# A nanobody against the helical face of COA8 family protein Y39B6A.34

The site posed a problem of mixed chemistry: its helices set aromatic rings and small aliphatic side chains among acidic and basic ones. A binder had to cover the nonpolar patches while placing its own charges near partners of both signs. The target was the mitochondrial COA8 family protein Y39B6A.34 from Rhabditida, and the binder was a 114-residue nanobody. All structures and binding effects here were model predictions, and experiments might show something different.

Target sequence: MSSISSSSSNVRMDRRFDWVGPPDNLSKIRKIMLRRVDNESELERQYRLAREELNQWNSDFWAEHNQLFDRQKSDFVERKQQELGRLEHVSANELSEFYRDFLNDRHVAMMAYNKEWYRRNLQLIWPALKVNVVRFFRMARR

Starting nanobody: QVQLVETGGGLVQPGGSLRLSCTASGFTGRRIFDTWYRQAPGKQRELVAVIIDDGTTTNYTDSVRGRFTISRDNTKNMVYLQMNSLKPEDTAVYYCNVGSSDSWGQGTQVTVSS

This is the structural model for those sequences.
């Protein structure tokens, strides 16, 4: 049980500052853990967790998308190499065909993602305003 | 392993309706979107409809927009495709996919002919 491995898995969070983790291997999006203000109200806690969840949701989407891309690209390359027999590498022209077809096929899903992304972000507007009011009055009282 | 079973296909006249169902089992991990695809004879498989997360956000390819509706029942782990105003061009084998999995079911045949 190595101290480095265990300590790295349970990195201490300095709640005075926002924390940004390493990029996820699939999504390339960094995990966030937002700072926790002193005497955090329930409203503030719910808002903080919702922002962290939105970031994770976005990371999950791109991880799923990128995994699909990688799998389909590998399948395409393998299929082309079998067809051509004589090439070790698929040409740039052939790869551009794959990229175009993949993007066209995924367009419908990407638009749905954009709609859901906007929906989730819009749902945070009202809580964000309420949190700003709470923090304004906290600062005014000292 | 993900196992996908599509049902509900059949033979219908133009203008008719069918409701496809998809049962997914064995899926693990995050499931951001579920999709319906179709493959007509001699053509590549194409995405038809997508539904995200718990079912509130959807989109469709242009050829089926306004006629097809994708939905999801999370309590039964089911994904549906309601197909209305069917046209001969909709004739294909329909496949579902959950969370961009590598697995495919056998599909369900939809045939629209007069």
């Amino acid at each position: 049980m190595s101290s480095i491995s265990s300590s790295s898995s349970n990195v201490r969070m300095d709640r005075r500052f926002d924390w940004v983790g390493p990029p996820d291997n699939l999504s390339k999006i960094r995990k966030i853990m937002l700072r926790r203000v002193d005497n955090e109200s329930e409203l503030e806690r719910q808002y903080r967790l919702a922002r962290e969840e939105l970031n994770q949701w976005n990371s999950d989407f791109w991880a799923e998308h990128n995994q699909l891309f990688d799998r389909q690209k590998s399948d395409f390359v393998e299929r082309k190499q079998q067809e051509l027999g004589r090439l070790e590498h698929v040409s740039a022209n052939e790869l551009s065909e794959f990229y175009r077809d993949f993007l066209n096929d995924r367009h419908v899903a990407m638009m749905a993602y954009n709609k859901e992304w906007y929906r989730r972000n819009l749902q945070l507007i009202w809580p964000a305003l309420k949190v700003n009011v709470v923090r304004f009055f906290r600062m005014a009282r000292r | 392993q993900v196992q996908l079973v599509e049902t509900g296909g059949g033979l219908v006249q133009p203008g008719g309706s069918l409701r496809l169902s998809c049962t997914a089992s064995g899926f693990t991990g995050r499931r951001i979107f579920d999709t319906w695809y179709r493959q007509a004879p001699g053509k590549q498989r194409e995405l038809v409809a997508v539904i995200i997360d718990d079912g509130t956000t959807t989109n469709y390819t242009d050829s089926v927009r306004g006629r097809f509706t994708i939905s999801r029942d999370n309590t039964k782990n089911m994904v549906y495709l309601q197909m209305n105003s069917l046209k001969p061009e909709d004739t294909a084998v329909y496949y579902c996919n959950v969370g961009s999995s590598d697995s495919w079911g056998q599909g369900t045949q939809v045939t629209v002919s007069s």

Residues were numbered sequentially along each chain, without an antibody numbering scheme. In the starting model, the binder's CDR1 lay along the target's Glu53 to Glu64, CDR2 covered mainly its Val108 to Arg120, and CDR3 reached its Glu64 and Arg71. Each mutant was built on and compared with the template, the best design up to that point.

## CDR2 and the base of CDR3

I52M, in CDR2, was predicted to be neutral. Ile52 had rested against the target's Ala112, Tyr113 and Glu116; methionine kept Ala112 and Tyr113 but exchanged Glu116 for Phe61. Nearby, the binder's Thr57 lost its hydrogen bond to the target's Glu116. Gains and losses apparently balanced, and the template stayed as it was.

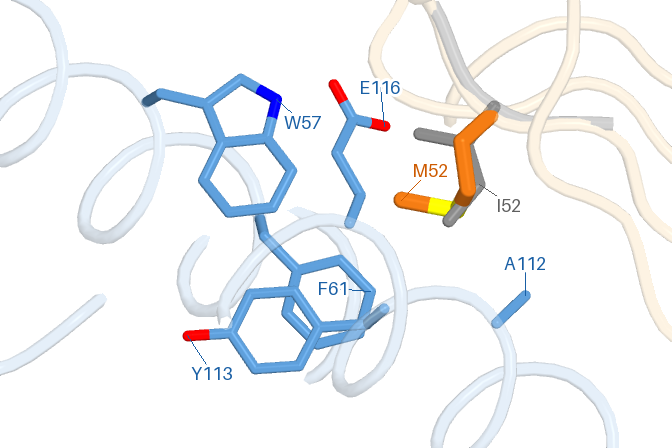
I52M, with the old side chain in gray, the new one in orange and the target's Trp57, Phe61, Ala112, Tyr113 and Glu116 in blue. Here and below, any dashes link polar atoms that lie close in one sampled model; the text goes by what most predictions agree on, which may be fewer bonds.

G99Q, in CDR3, was predicted to leave binding about the same. Glycine had only grazed the target's Glu64, whereas glutamine lay against it. However, the binder's Ile32 lost its packing with the target's Phe61 and Glu64, and the binder's Phe33 drew away from the target's Arg106, which may have cancelled the gain. The substitution was not kept at this stage.

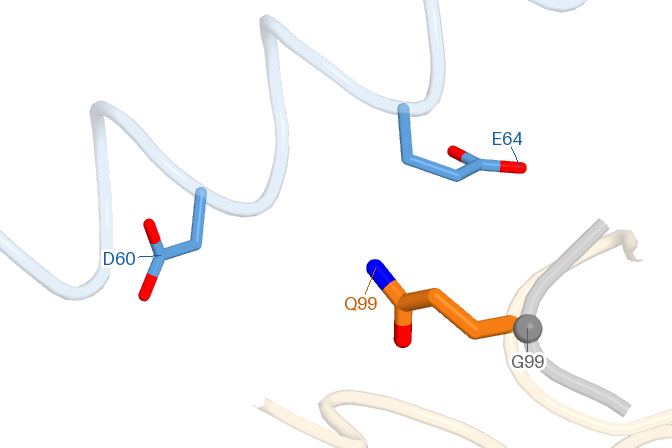
G99Q beside the target's Asp60 and Glu64.

D53E was also predicted to be neutral. Asp53 of CDR2 had formed a salt bridge with the target's Arg120 and a hydrogen bond to its Trp57, close to its like-charged Glu116. The longer glutamate kept the bridge, left Trp57 and approached another acid, the target's own Glu53. The binder's Asp54 gained a bridge to the target's Arg119 but neared its Glu116. Either acid seemed to serve, and the template was unchanged.

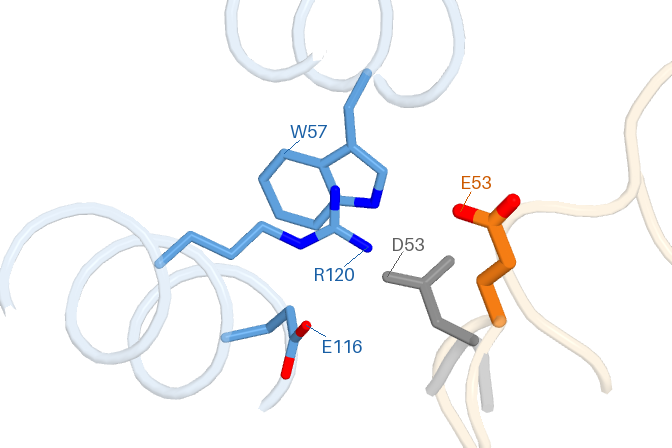
D53E with the target's Trp57, Glu116 and Arg120.

N59R was predicted to weaken binding sharply. Asn59 of CDR2 had hydrogen bonded to the backbone of the target's Val108 and touched Val108 and Ala112. The mutant could not be placed reliably on the target and was dropped. A long cation plausibly suited neither this close, nonpolar surface nor the target's nearby Lys115.

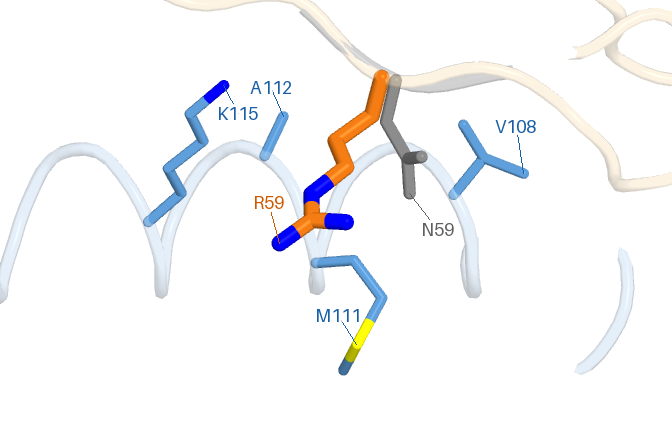
N59R with the target's Val108, Met111, Ala112 and Lys115.

## CDR1 and the CDR2 strand

For I32M+F33W+V50S+T58D, the prediction was strongly deleterious. In CDR1, Ile32 and Phe33 had covered the target's Phe61 and Glu64. In CDR2, Val50 had met its Val108 and Ala109, and the backbone of Thr58 had bonded to its Lys115. No dependable complex emerged. A bulkier ring or the loss of valine's nonpolar surface could have contributed, but no single substitution could be blamed.

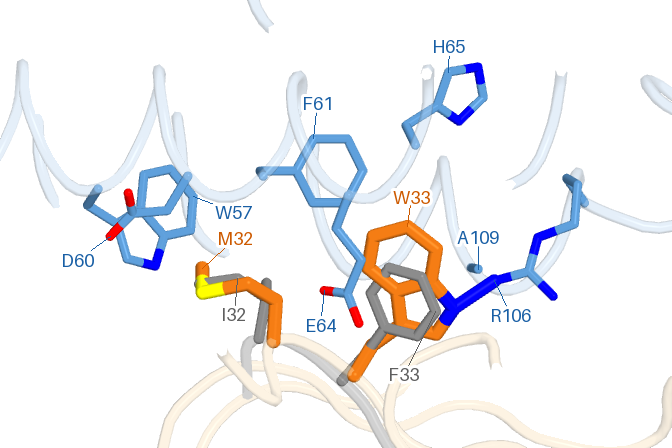
I32M and F33W near the target's Trp57, Asp60, Phe61, Glu64 and Arg106.

D53E+T58S+N59A+G99Q was predicted to strengthen binding and became the template. Ala59 gave up asparagine's hydrogen bond and settled against the target's Met111 and Ala112, while the binder's Leu47 and Val50 gained contact with the target's Ala109 and Ala112, respectively. Ser58 preserved the backbone bond to the target's Lys115. Glu53 and Gln99 of the binder made the same contacts as in their single mutants, and its Ile32 and Phe33 again lost some packing. A small side chain at 59 may have let the strand sit closer, but neither N59A nor T58S was tested alone.

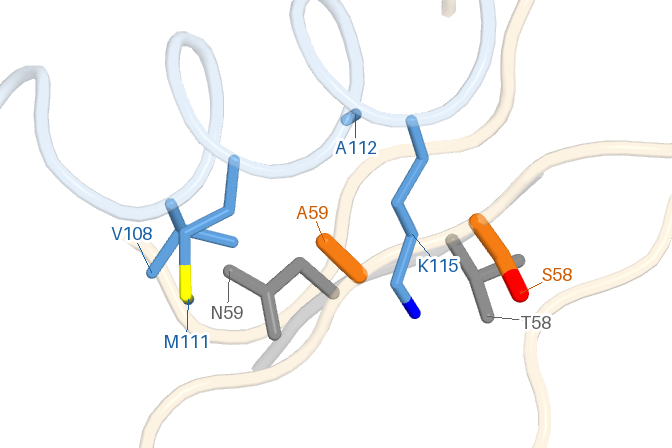
N59A and T58S with the target's Val108, Met111, Ala112 and Lys115.

I52D was predicted to be severely deleterious and was discarded. In the template, Ile52 lay against the target's Ala112 and Glu116; with aspartate, the binding mode became uncertain. Since methionine had been tolerated, the likely problem was a carboxylate replacing a nonpolar group beside a target acid.

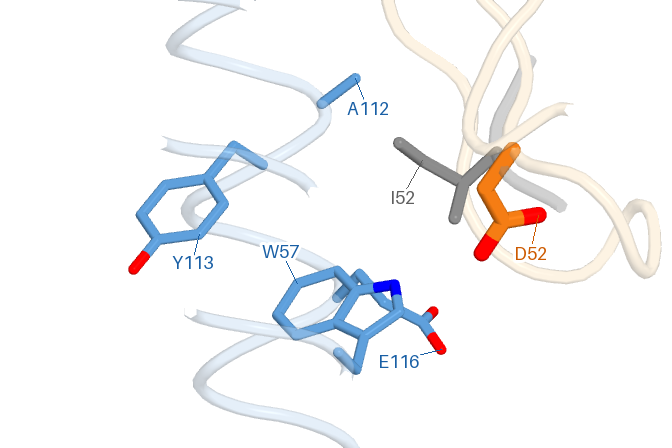
I52D, laid onto the template's pose, with the target's Trp57, Ala112, Tyr113 and Glu116.

R30H, in CDR1, was predicted to weaken binding, so arginine stayed. Arg30 had formed salt bridges with the target's Glu53 and Asp60, despite lying near its Arg120. Histidine still touched Asp60 and hydrogen bonded to it, but made neither bridge. Shorter and mostly uncharged, it was probably a poorer match for this acidic patch.

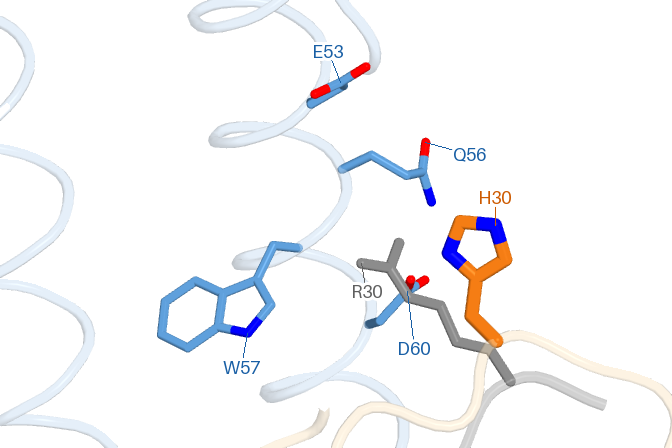
R30H with the target's Glu53, Gln56, Trp57 and Asp60.

## CDR1 and its neighboring loops

A large predicted weakening followed I32L+F33V+T57D+S100T. The binder's Ile32 had touched the target's Asp60, and its Phe33 the target's Phe61 and Glu64. Thr57 of CDR2 had hydrogen bonded to the target's Glu116, and Ser100 of CDR3 to its Glu64, Arg71 and Arg106. The mutant had no trustworthy placement and was set aside. Losing the ring and putting an acid beside Glu116 were both plausible causes.

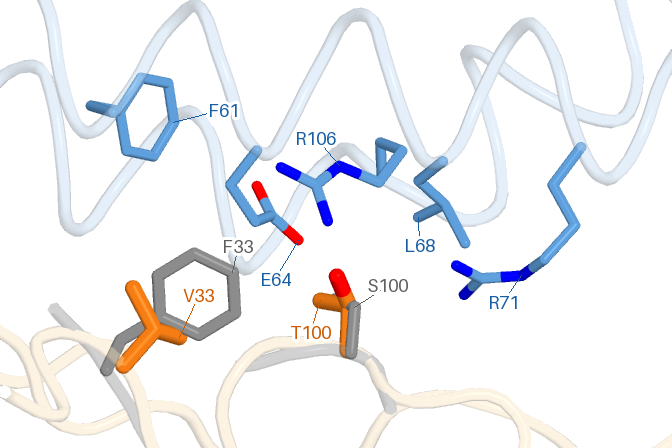
S100T and F33V, laid onto the template's pose, with the target's Phe61, Glu64, Leu68, Arg71 and Arg106.

I32T+V50I+D54N+S58F was likewise predicted to be strongly deleterious. The binder's Val50 had fitted against the target's Val108, Ala109 and Ala112, while its Asp54 had no persistent partner in this template. Larger residues at 50 and 58 might have crowded the strand, and threonine made position 32 more polar. Without a credible model of the complex, the cause stayed open, and nothing was kept.

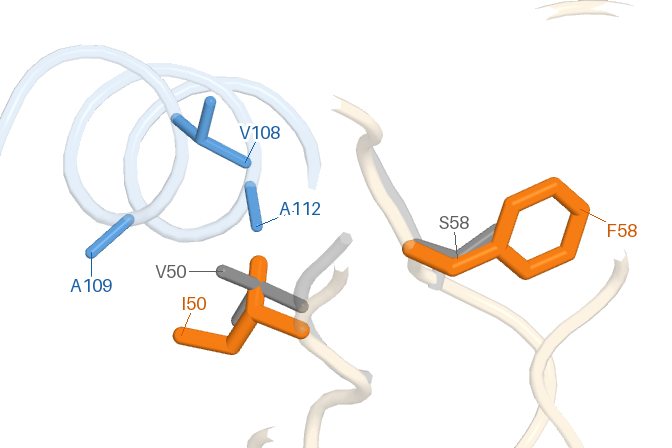
V50I and S58F with the target's Val108, Ala109 and Ala112.

I32L alone was predicted to be beneficial and entered the template. Isoleucine had touched only the target's Asp60; leucine also reached its Phe61, and the binder's Thr56 gained contact with the target's Arg119. Branching farther from the backbone may have suited the space beside the ring. This also suggested that leucine was not itself what had undermined I32L+F33V+T57D+S100T.

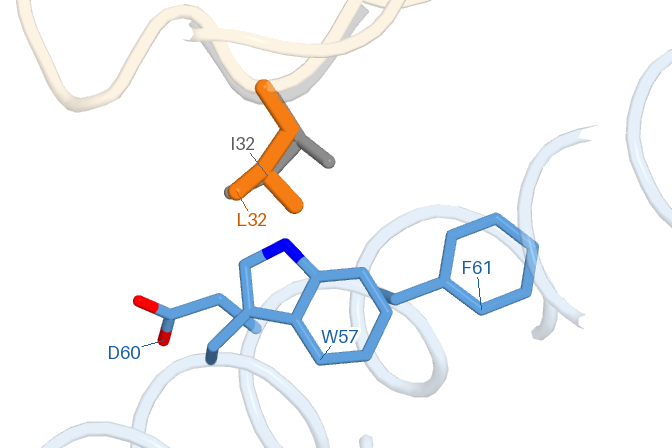
I32L with the target's Trp57, Asp60 and Phe61.

F33Y was predicted to strengthen binding and was carried forward. Tyrosine kept phenylalanine's contacts with the target's Phe61 and Glu64 and added hydrogen bonds to its Glu64 and Arg106. A hydroxyl can both donate and accept, which probably suited a spot between an acid and a base.

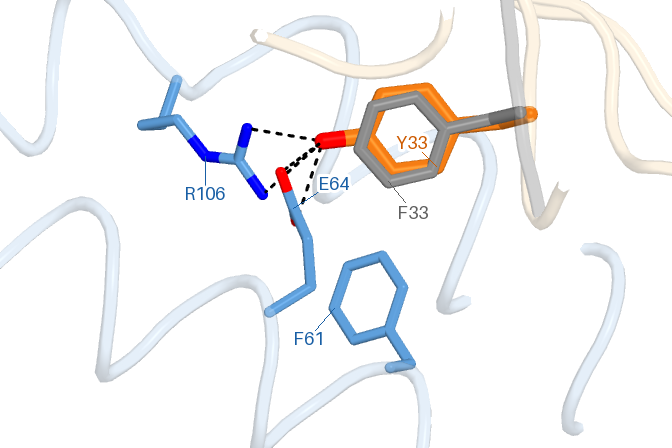
F33Y with the target's Phe61, Glu64 and Arg106.

## The charged rim

The prediction for E53Y+D54A+T56S+S100Y was weaker binding, and the template stood. The binder's Glu53 and Asp54 had bridged to the target's Arg120 and Arg119, respectively, and its Thr56 had leaned on Arg119. Tyr53 and Ser56 found no lasting partners, and Ala54 only brushed Arg120. Tyr100 lay against the target's Leu68 and Arg106 but lacked serine's hydrogen bonds to Arg71 and Arg106. The lost polar interactions probably outweighed the added ring surface, though their individual costs were unresolved.

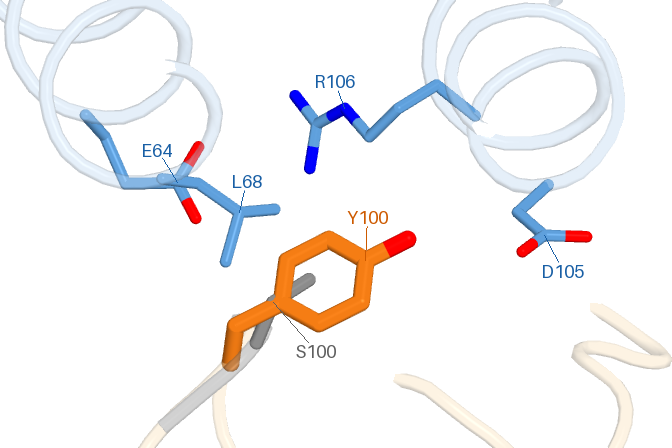
S100Y with the target's Glu64, Leu68, Asp105 and Arg106.

R30K+Y33W+T56S+S58E was predicted to weaken binding greatly and was not adopted. It altered the binder's salt-bridging Arg30 and hydrogen-bonding Tyr33, along with Thr56 and Ser58, which had met the target's Arg119 and Lys115. No reliable arrangement was found. Tryptophan at 33 had again appeared in a strongly deleterious mutant, which hinted at limited room without establishing it.

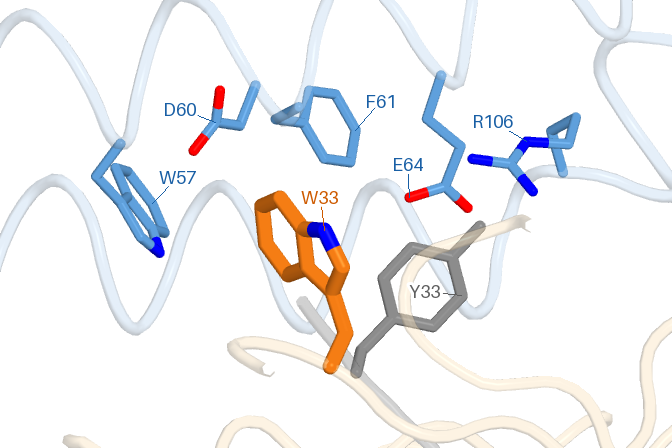
Y33W with the target's Trp57, Asp60, Phe61, Glu64 and Arg106.

R30H+V50I+I52V+T56G was predicted to be deleterious and was not kept. The nanobody moved to a different pose. His30 left the acidic patch for the target's Lys28 and a backbone hydrogen bond with its Ser27. Ile50 and Val52 left the surface around the target's Ala112 for its Tyr99, with Val52 also touching its Phe69, and Gly56 had no stable partner. These contacts described another binding mode and said little about each substitution's fit at the original site.

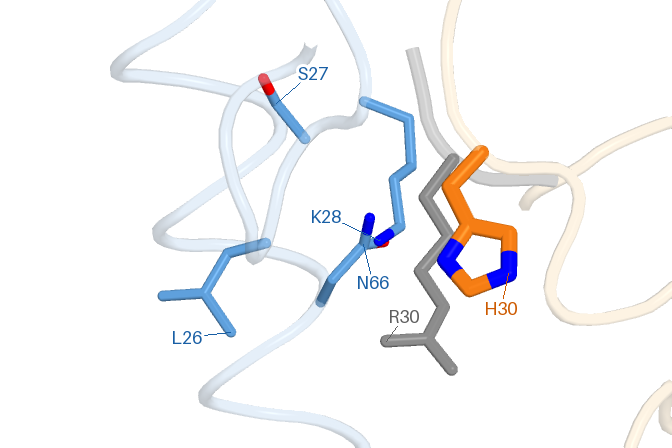
R30H, with the template laid onto the new pose, near the target's Leu26, Ser27, Lys28 and Asn66.

## The interface as a whole

The best design carried I32L+F33Y+D53E+T58S+N59A+G99Q. It was predicted to bind far better than the starting nanobody, with a confidently modelled interface, although Leu32's contact with the target's Phe61 did not persist in that model.

Final nanobody: QVQLVETGGGLVQPGGSLRLSCTASGFTGRRLYDTWYRQAPGKQRELVAVIIEDGTTSAYTDSVRGRFTISRDNTKNMVYLQMNSLKPEDTAVYYCNVQSSDSWGQGTQVTVSS

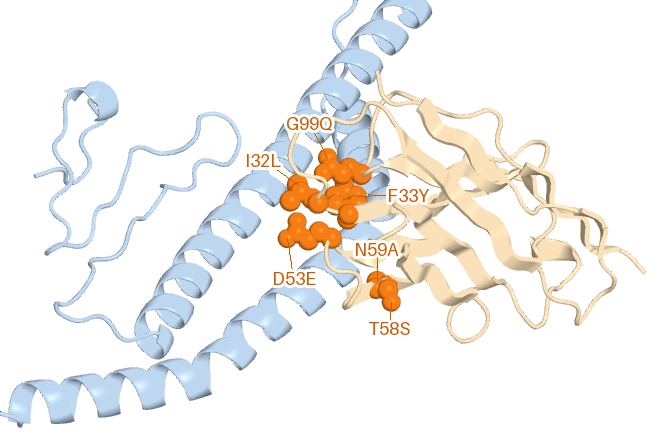
The final complex, with the target in pale blue, the binder in pale orange and side chains that differ from the start as orange spheres.

In CDR1, the predictions favored arginine at 30 for the target's Glu53 and Asp60, leucine at 32, and tyrosine at 33 to cover the target's Phe61 while bonding to its Glu64 and Arg106. Over the target's Val108 to Ala112, they favored nonpolar binder side chains: Leu47, Val50, Ile52 (or methionine) and a small Ala59. At the rim, the favored design placed acids at 53 and 54 opposite the target's Arg120 and Arg119, Thr57 against its Glu116, and Ser100 and Asp102 by its Arg71. Several of these preferences rested only on contacts or combined substitutions.

The clearest things to avoid, by prediction, were aspartate at binder position 52, arginine at 59 and histidine at 30. Tryptophan at 33, replacements for Val50 and removal of the CDR2 acids were disfavored less certainly, since each appeared only alongside other changes.